Designing a minibinder for an Arm DNA-binding domain-containing protein

The target is an Arm DNA-binding domain-containing protein from Oxalobacteraceae, possibly just one domain of it.

Target sequence: MPLTDTFVRQVKPSKPSGDKHADGSGMYLLLKPTGKYWRLDYRYLGVRKTLALGIYPDVSLAKARKRREEARTLIADGIAPGADKREKKLLQIAAATNTFEAAARQ

Starting binder: MSKKEKQAEKMVKFLKKLGISPKSARKIEKKLTAILERKDASVKEKAKDLDAAMNKVKKKYKLESDEVQDIIMKHIDLYEEANQ

Co-folded model of the target and the binder:
Amino acid sequence: MPLTDTFVRQVKPSKPSGDKHADGSGMYLLLKPTGKYWRLDYRYLGVRKTLALGIYPDVSLAKARKRREEARTLIADGIAPGADKREKKLLQIAAATNTFEAAARQ
Amino acid sequence: MSKKEKQAEKMVKFLKKLGISPKSARKIEKKLTAILERKDASVKEKAKDLDAAMNKVKKKYKLESDEVQDIIMKHIDLYEEANQ
Repeated sequence: MPLTDTFVRQVKPSKPSGDKHADGSGMYLLLKPTGKYWRLDYRYLGVRKTLALGIYPDVSLAKARKRREEARTLIADGIAPGADKREKKLLQIAAATNTFEAAARQ
Repeated sequence: MSKKEKQAEKMVKFLKKLGISPKSARKIEKKLTAILERKDASVKEKAKDLDAAMNKVKKKYKLESDEVQDIIMKHIDLYEEANQ
């Protein structure tokens, strides 16, 4: 059963070790005493892995679903989604903070 | 208070909420920021060094790998906000 914004906002952990609430396609909300965490379980090269998609409410349900679809596309293309996402974010930051230096290095 | 100081405080608060001591939280925040501020390091080198910088805290506080990724991505997001 897919999650709703109301459920995600109101849900509380029922276990000390945290609760998992699925949204579909391997994504779930993980409840911990420290917060509500978006996770994607997937297989890559035959190995089960878990990707961190962000933390509620910084990352909304809609944004978590968008990140899930981006990761699923990378996995389908044979690309490990965790490393690629960090590299893309770091490239965006470098371009924004050092545009003149970045251009000079090209 | 500058944007960078405000974002550093937010990061330290986040780490403390996870049960990391104030001293360790400040040390890690500074270490991760220093890695991001390196100008001659490649993106791949920075990504590797961010993971390595978390190794001591990961072991001390028994963090899982996905929790380490949450911490690193939170820091990167805050760093981006401070540099806009």

All structures and outcomes here are computed predictions, untested by experiment.

Q: The starting binder, our running best for now, has no reliable placement on the target, so its contacts are unknown. What do Asp70Met and Asn83Gln, both in its fourth helix, do?

A: This mutant scores below the start. It too lacks a reliable placement, leaving no contacts to explain why.

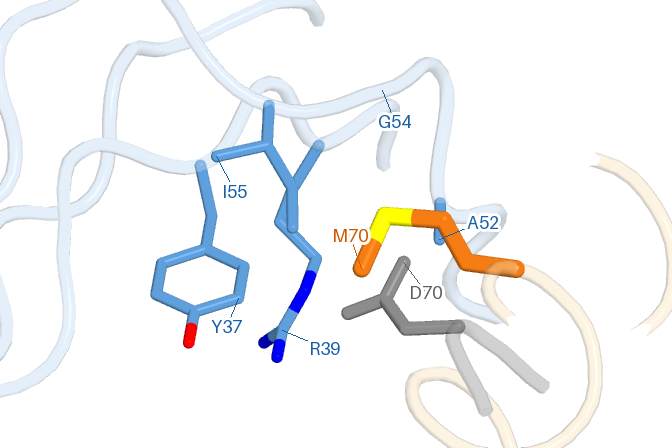
Asp70Met near the target's Tyr37, Arg39 and Ile55, with the old side chain gray, the new one orange and target residues blue. These views use one predicted model apiece and draw its polar contacts as dashes; the discussion ignores those that don't recur across predictions.

Q: How does the start respond to Asp51Glu in its third helix and Glu80Gln in its fourth?

A: Its score hardly moves, and neither swap is kept. Contacts do emerge: Glu51 forms a salt bridge with the target's Arg86, while Gln80 hydrogen-bonds to the target's Lys89 and rests against Ile93.

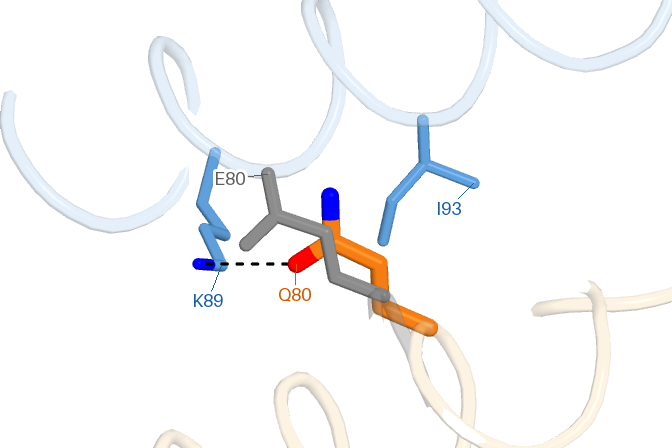
Glu80Gln with the target's Lys89 and Ile93.

Q: What about Asp70Glu and Glu80Ser, lengthening one acid in the fourth helix and removing another?

A: The pair is computed to be unfavorable and is dropped. With the docking still uncertain, the cause is unclear.

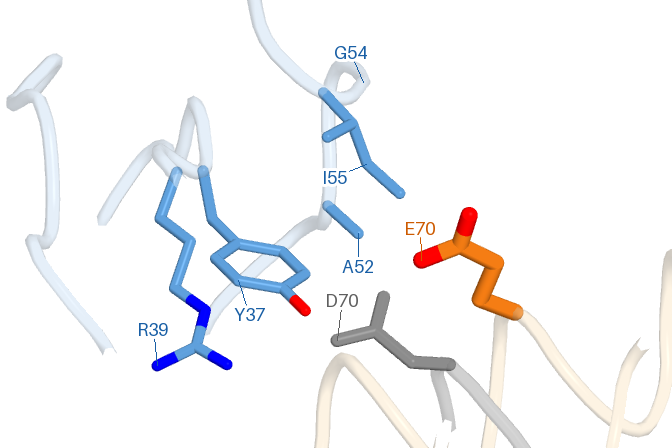
Asp70Glu near the target's Tyr37, Arg39 and Ile55.

Q: Leu18Trp enlarges a side chain in the start's first helix, and Gln69Leu removes an amide from its fourth. What follows?

A: These swaps are expected to hurt. Again no dependable complex offers an explanation, and the start stays.

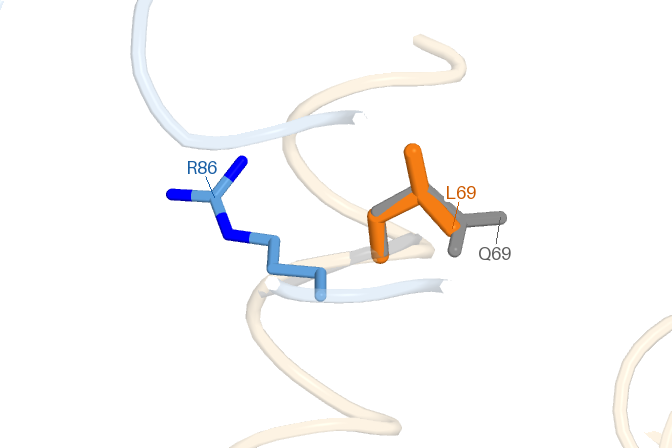
Gln69Leu beside the target's Arg86, with the old binder overlaid on the new pose.

Q: Asp51Val and Tyr79Phe strip polar groups from the third and fourth helices. How does this mutant compare?

A: It scores about level with the start and is not kept. Val51 meets the target's Ala96, while Phe79 finds no lasting partner.

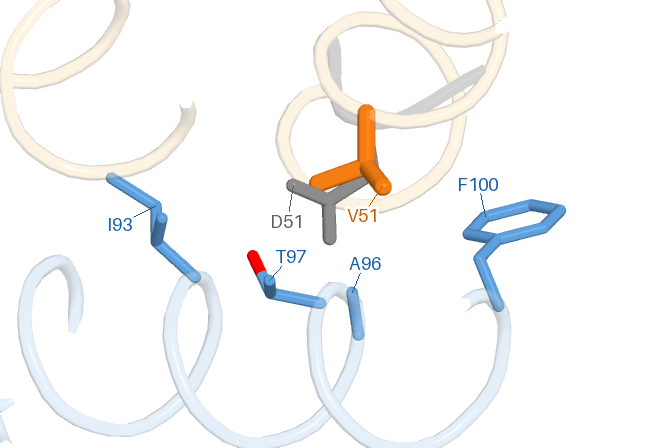
Asp51Val near the target's Ile93, Ala96 and Phe100, with the old binder overlaid on the new pose.

Q: Suppose the same two helices receive Leu50Phe and Lys74Met instead. What happens?

A: The mutant scores above the start and becomes the running best. Met74 lies against the target's Ile55, while Phe50 makes no consistent contact. Methionine plausibly suits that hydrophobic neighbor better than lysine, though the swaps' effects cannot be separated.

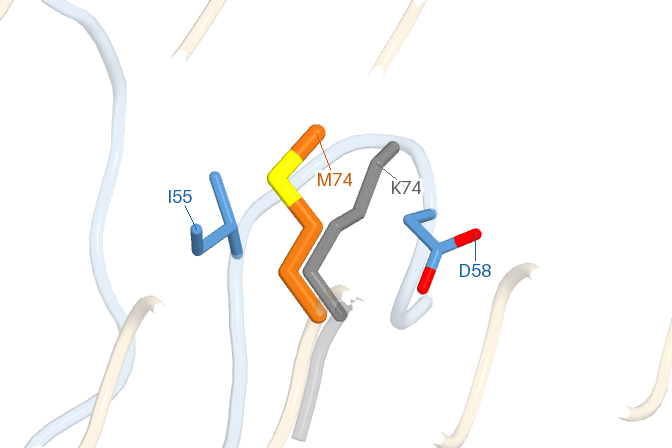
Lys74Met with the target's Ile55 and Asp58.

Q: In the fourth helix, Met73 now touches the target's Lys85, and Ile76 nestles against its Lys89, Leu90 and Ile93. What do you expect from Met73Tyr with Ile76Glu?

A: They are predicted to impair binding and are dropped. The placement becomes uncertain, perhaps because glutamate brings charge to a hydrophobic patch, or because tyrosine is too bulky.

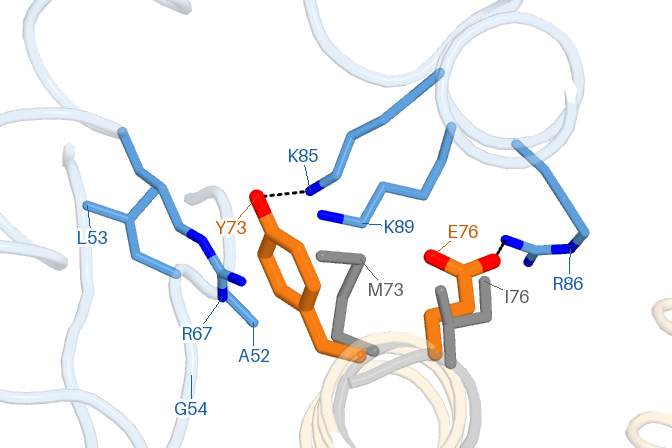
Met73Tyr and Ile76Glu near the target's Lys85, Arg86 and Lys89.

Q: Phe14, in the first helix, contacts the target's Tyr37 and Ile55, and Tyr79 contacts its Ile93. How do Phe14Gln and Tyr79Trp fare?

A: They score below the running best. Trp79 still reaches the target's Ile93, but Gln14 only grazes its Pro57. The binder shifts, gaining third-helix contacts but losing Asp66's salt bridge to the target's Lys32 and Gln69's hold on its Ala52. Phe14's ring may have helped anchor it.

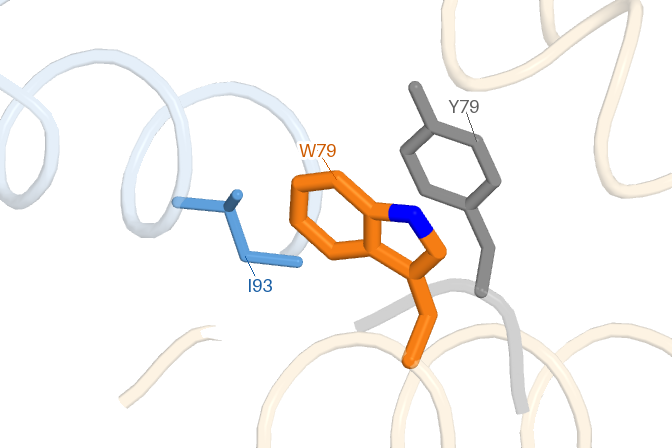
Tyr79Trp with the target's Ile93.

Q: Asp51 forms a salt bridge with the target's Arg86, and Met73 leans on its Lys85. What comes of Asp51Asn with Met73Asp?

A: This pair is expected to help, and both swaps enter the running best. Asp73 takes over the bridge to the target's Arg86, and Asn51 hydrogen-bonds to its Glu87. Binder Leu36, Val43 and Lys46 gain contacts along that target helix, although Asp66's bridge goes. The acid may be better placed at 73, near both basic residues.

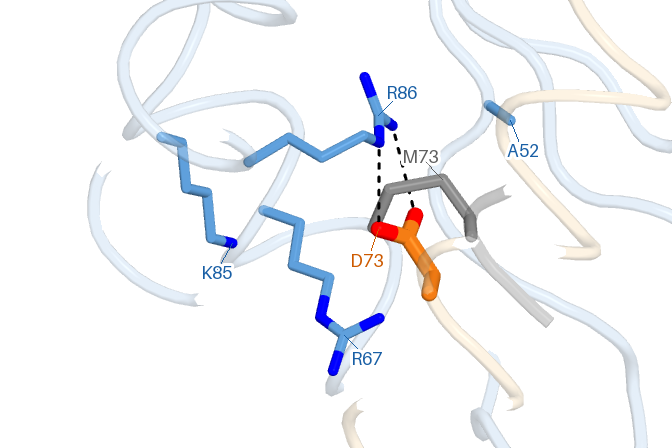
Met73Asp with the target's Lys85 and Arg86.

Q: Lys39, in a binder loop, pairs with the target's Glu101, while Ile76 sits against its Lys89, Leu90 and Ile93. What if we make Lys39Leu and Ile76Thr?

A: The mutant scores far below the running best and no longer docks reliably. Losing the charge pair could matter, as could putting a smaller, more polar residue on the hydrophobic patch.

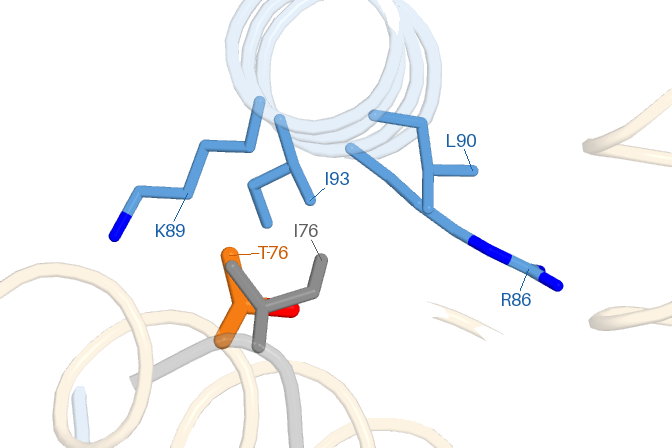
Ile76Thr with the target's Lys89, Leu90 and Ile93.

Q: Gln69 hydrogen-bonds to the target's Arg86 and the backbone of Thr50 and Ala52, also touching Leu51. Glu80 rests on the target's Ile93. What is the effect of Gln69Leu with Glu80Asp?

A: It is computed to be highly unfavorable, with no trustworthy placement. Leucine's side chain cannot hydrogen-bond to the target's strand, which may explain why both mutants carrying it fall behind, though neither tests it alone.

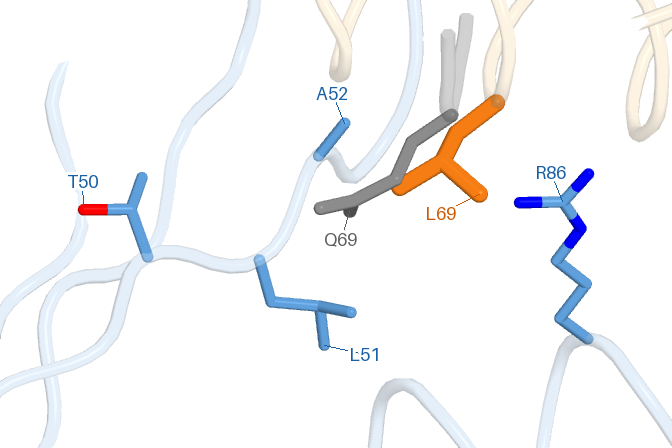
Gln69Leu with the target's Thr50, Leu51, Ala52 and Arg86.

Q: Leu36, in the second helix, touches the target's Ile93 and Ala94, and Phe50 now touches its Leu90. How do Leu36Ala and Phe50Ile turn out?

A: They are predicted to impair binding severely, and the docking turns uncertain. Both shrink side chains facing the target helix's hydrophobic surface, possibly leaving gaps.

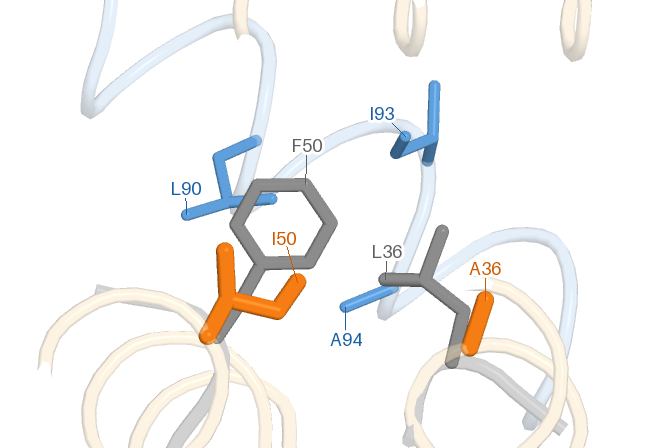
Leu36Ala and Phe50Ile, overlaid on the earlier pose, with the target's Leu90, Ile93 and Ala94.

Q: With Phe50 on the target's Leu90 and Glu80 on its Ile93, what do Phe50Leu, restoring the original residue, and Glu80Asn do?

A: This mutant scores far above the running best and replaces it. Both positions keep their partners, so their contacts explain little. Elsewhere, Lys17 gains a hydrogen bond to the backbone of the target's Thr34, and Val43 moves from the target's Ala94 and Ala95 to Glu87. The binder may simply seat better, with neither swap credited alone.

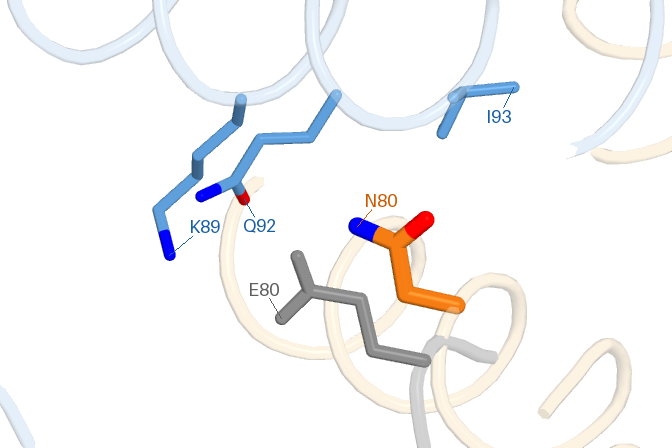
Glu80Asn with the target's Lys89, Gln92 and Ile93.

Q: Asp73 now forms salt bridges with the target's Lys85 and Arg86 and touches Lys89, while His75 has no regular partner. What about Asp73Gly with His75Asn?

A: These swaps are expected to hurt badly, and no reliable complex remains. Glycine removes the acid from a basic patch and tends to loosen helices, making it the likelier cause.

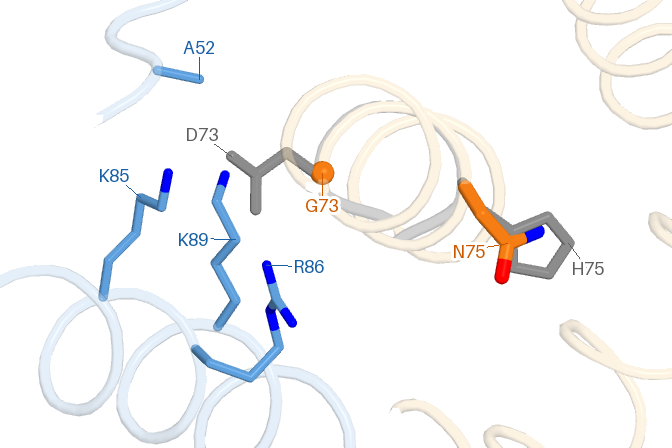
Asp73Gly and His75Asn, overlaid on the earlier pose, near the target's Lys85, Arg86 and Lys89.

Q: Phe14 rests on the target's Ile55, and Asn83 makes no consistent contact. Where do Phe14Arg and Asn83Ala leave us?

A: The mutant lands far below the running best. Arg14 still touches the target's Ile55 and hydrogen-bonds to its Thr34 backbone, while Ala83 stays free. Binder Glu64 and Asp66 gain bridges to the target's Lys32, but Lys17 loses Thr34 and Leu50 loses Leu90. As with glutamine, a polar residue may be a poor substitute for the ring.

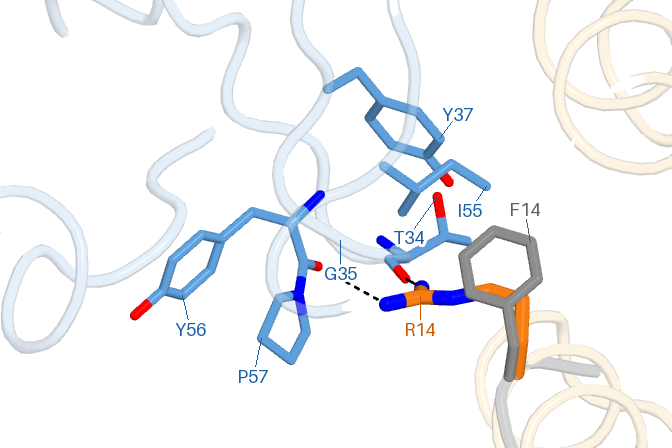
Phe14Arg near the target's Thr34, Tyr37 and Ile55, with the old binder overlaid on the new pose.

Q: Lys17 hydrogen-bonds to the target's Thr34 backbone, and Asn51 now to its Arg86. What happens with Lys17Arg and Asn51Arg?

A: The pair is computed to be strongly unfavorable. Arg17 keeps the backbone bond, but Arg51 sits close to the target's Arg86, and Asp73 loses its packing against the target's Lys85 and Lys89. Repulsion between the arginines is a plausible cause.

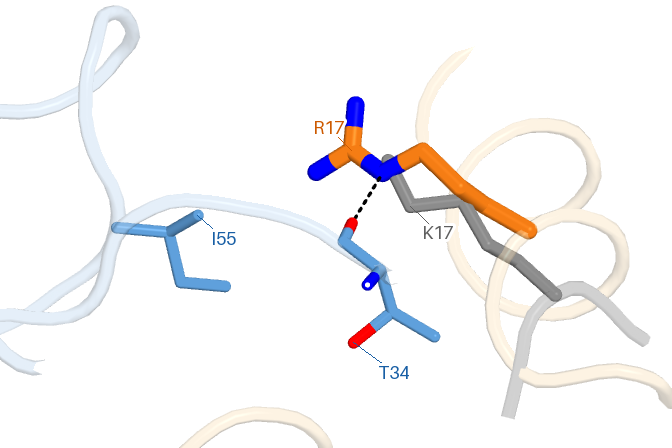
Lys17Arg with the target's Thr34 and Ile55.

Q: Leu36 contacts the target's Ile93, and Ser42, in a binder loop, just brushes its Glu101. How do Leu36Arg and Ser42Ile compare?

A: They are expected to hurt greatly, leaving the placement unresolved. Arginine, like alanine before it, probably cannot supply leucine's hydrophobic fit, though Ile42 may contribute.

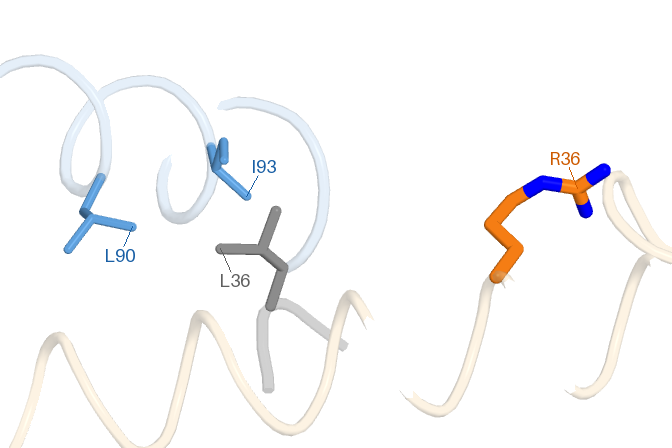
Leu36Arg, overlaid on the earlier pose, with the target's Leu90 and Ile93.

Q: Leu18 skims the target's Thr34 and Tyr37, and Lys39 now only grazes its Thr97. What do Leu18Trp and Lys39Leu bring?

A: This mutant scores far below the running best. Trp18 settles against the target's Thr34 and Tyr37, and Leu39 brushes its Asn98. These contacts do not explain the drop.

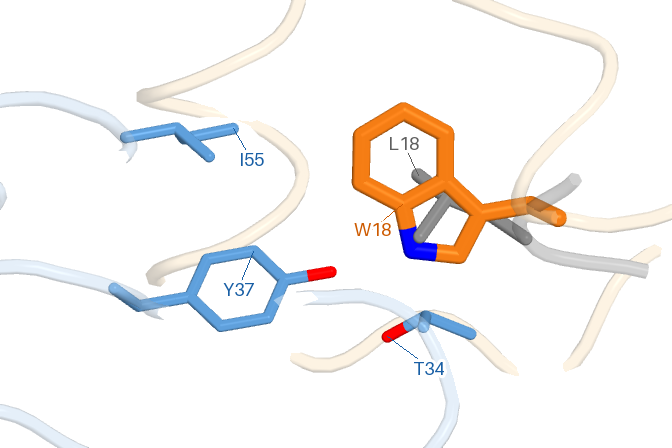
Leu18Trp with the target's Thr34, Tyr37 and Ile55.

The best design overall is the Phe50Leu and Glu80Asn mutant. It scores far above the start, has a confidently predicted interface, and differs from the start by Asp51Asn, Met73Asp, Lys74Met and Glu80Asn.

Final binder: MSKKEKQAEKMVKFLKKLGISPKSARKIEKKLTAILERKDASVKEKAKDLNAAMNKVKKKYKLESDEVQDIIDMHIDLYNEANQ

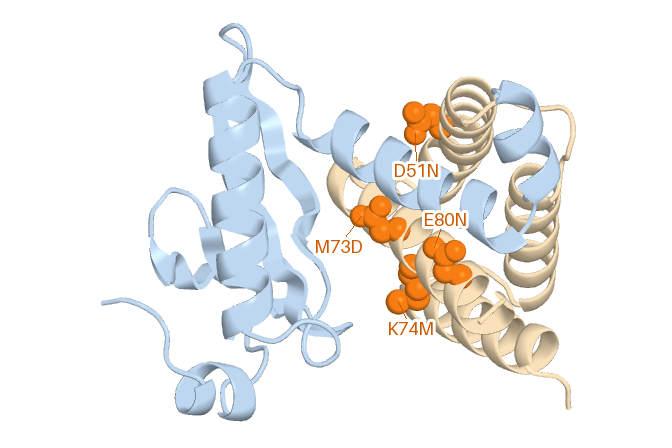
The final complex, with the target pale blue, the binder pale orange and side chains differing from the start as orange spheres.

So what does this target want? The predictions favor hydrophobic binder residues Leu36, Val43, Leu50, Ile76 and Tyr79 over the target's Leu90, Leu91 and Ile93, with Asn80 alongside. They favor acids facing its basic residues: Asp73 at Lys85 and Arg86, Asp77 at Lys89, Asp66 and Asp70 at Arg39, and Glu67 at Lys32. Binder Lys44 complements the target's Glu87, and neutral Asn51 hydrogen-bonds to its Arg86. Around the target's strands and loops, they favor Gln69 bonding to the backbone of Thr50 and Ala52, Lys17 to that of Thr34, and Phe14 covering Ile55.

Every swap came paired, and several of these positions were never varied, so individual roles remain inferences. Still, the predictions argue against positive charge at binder position 51, polar residues at 14 and 76, shrinking or charging Leu36, and giving up Gln69, Asp73 or Lys39.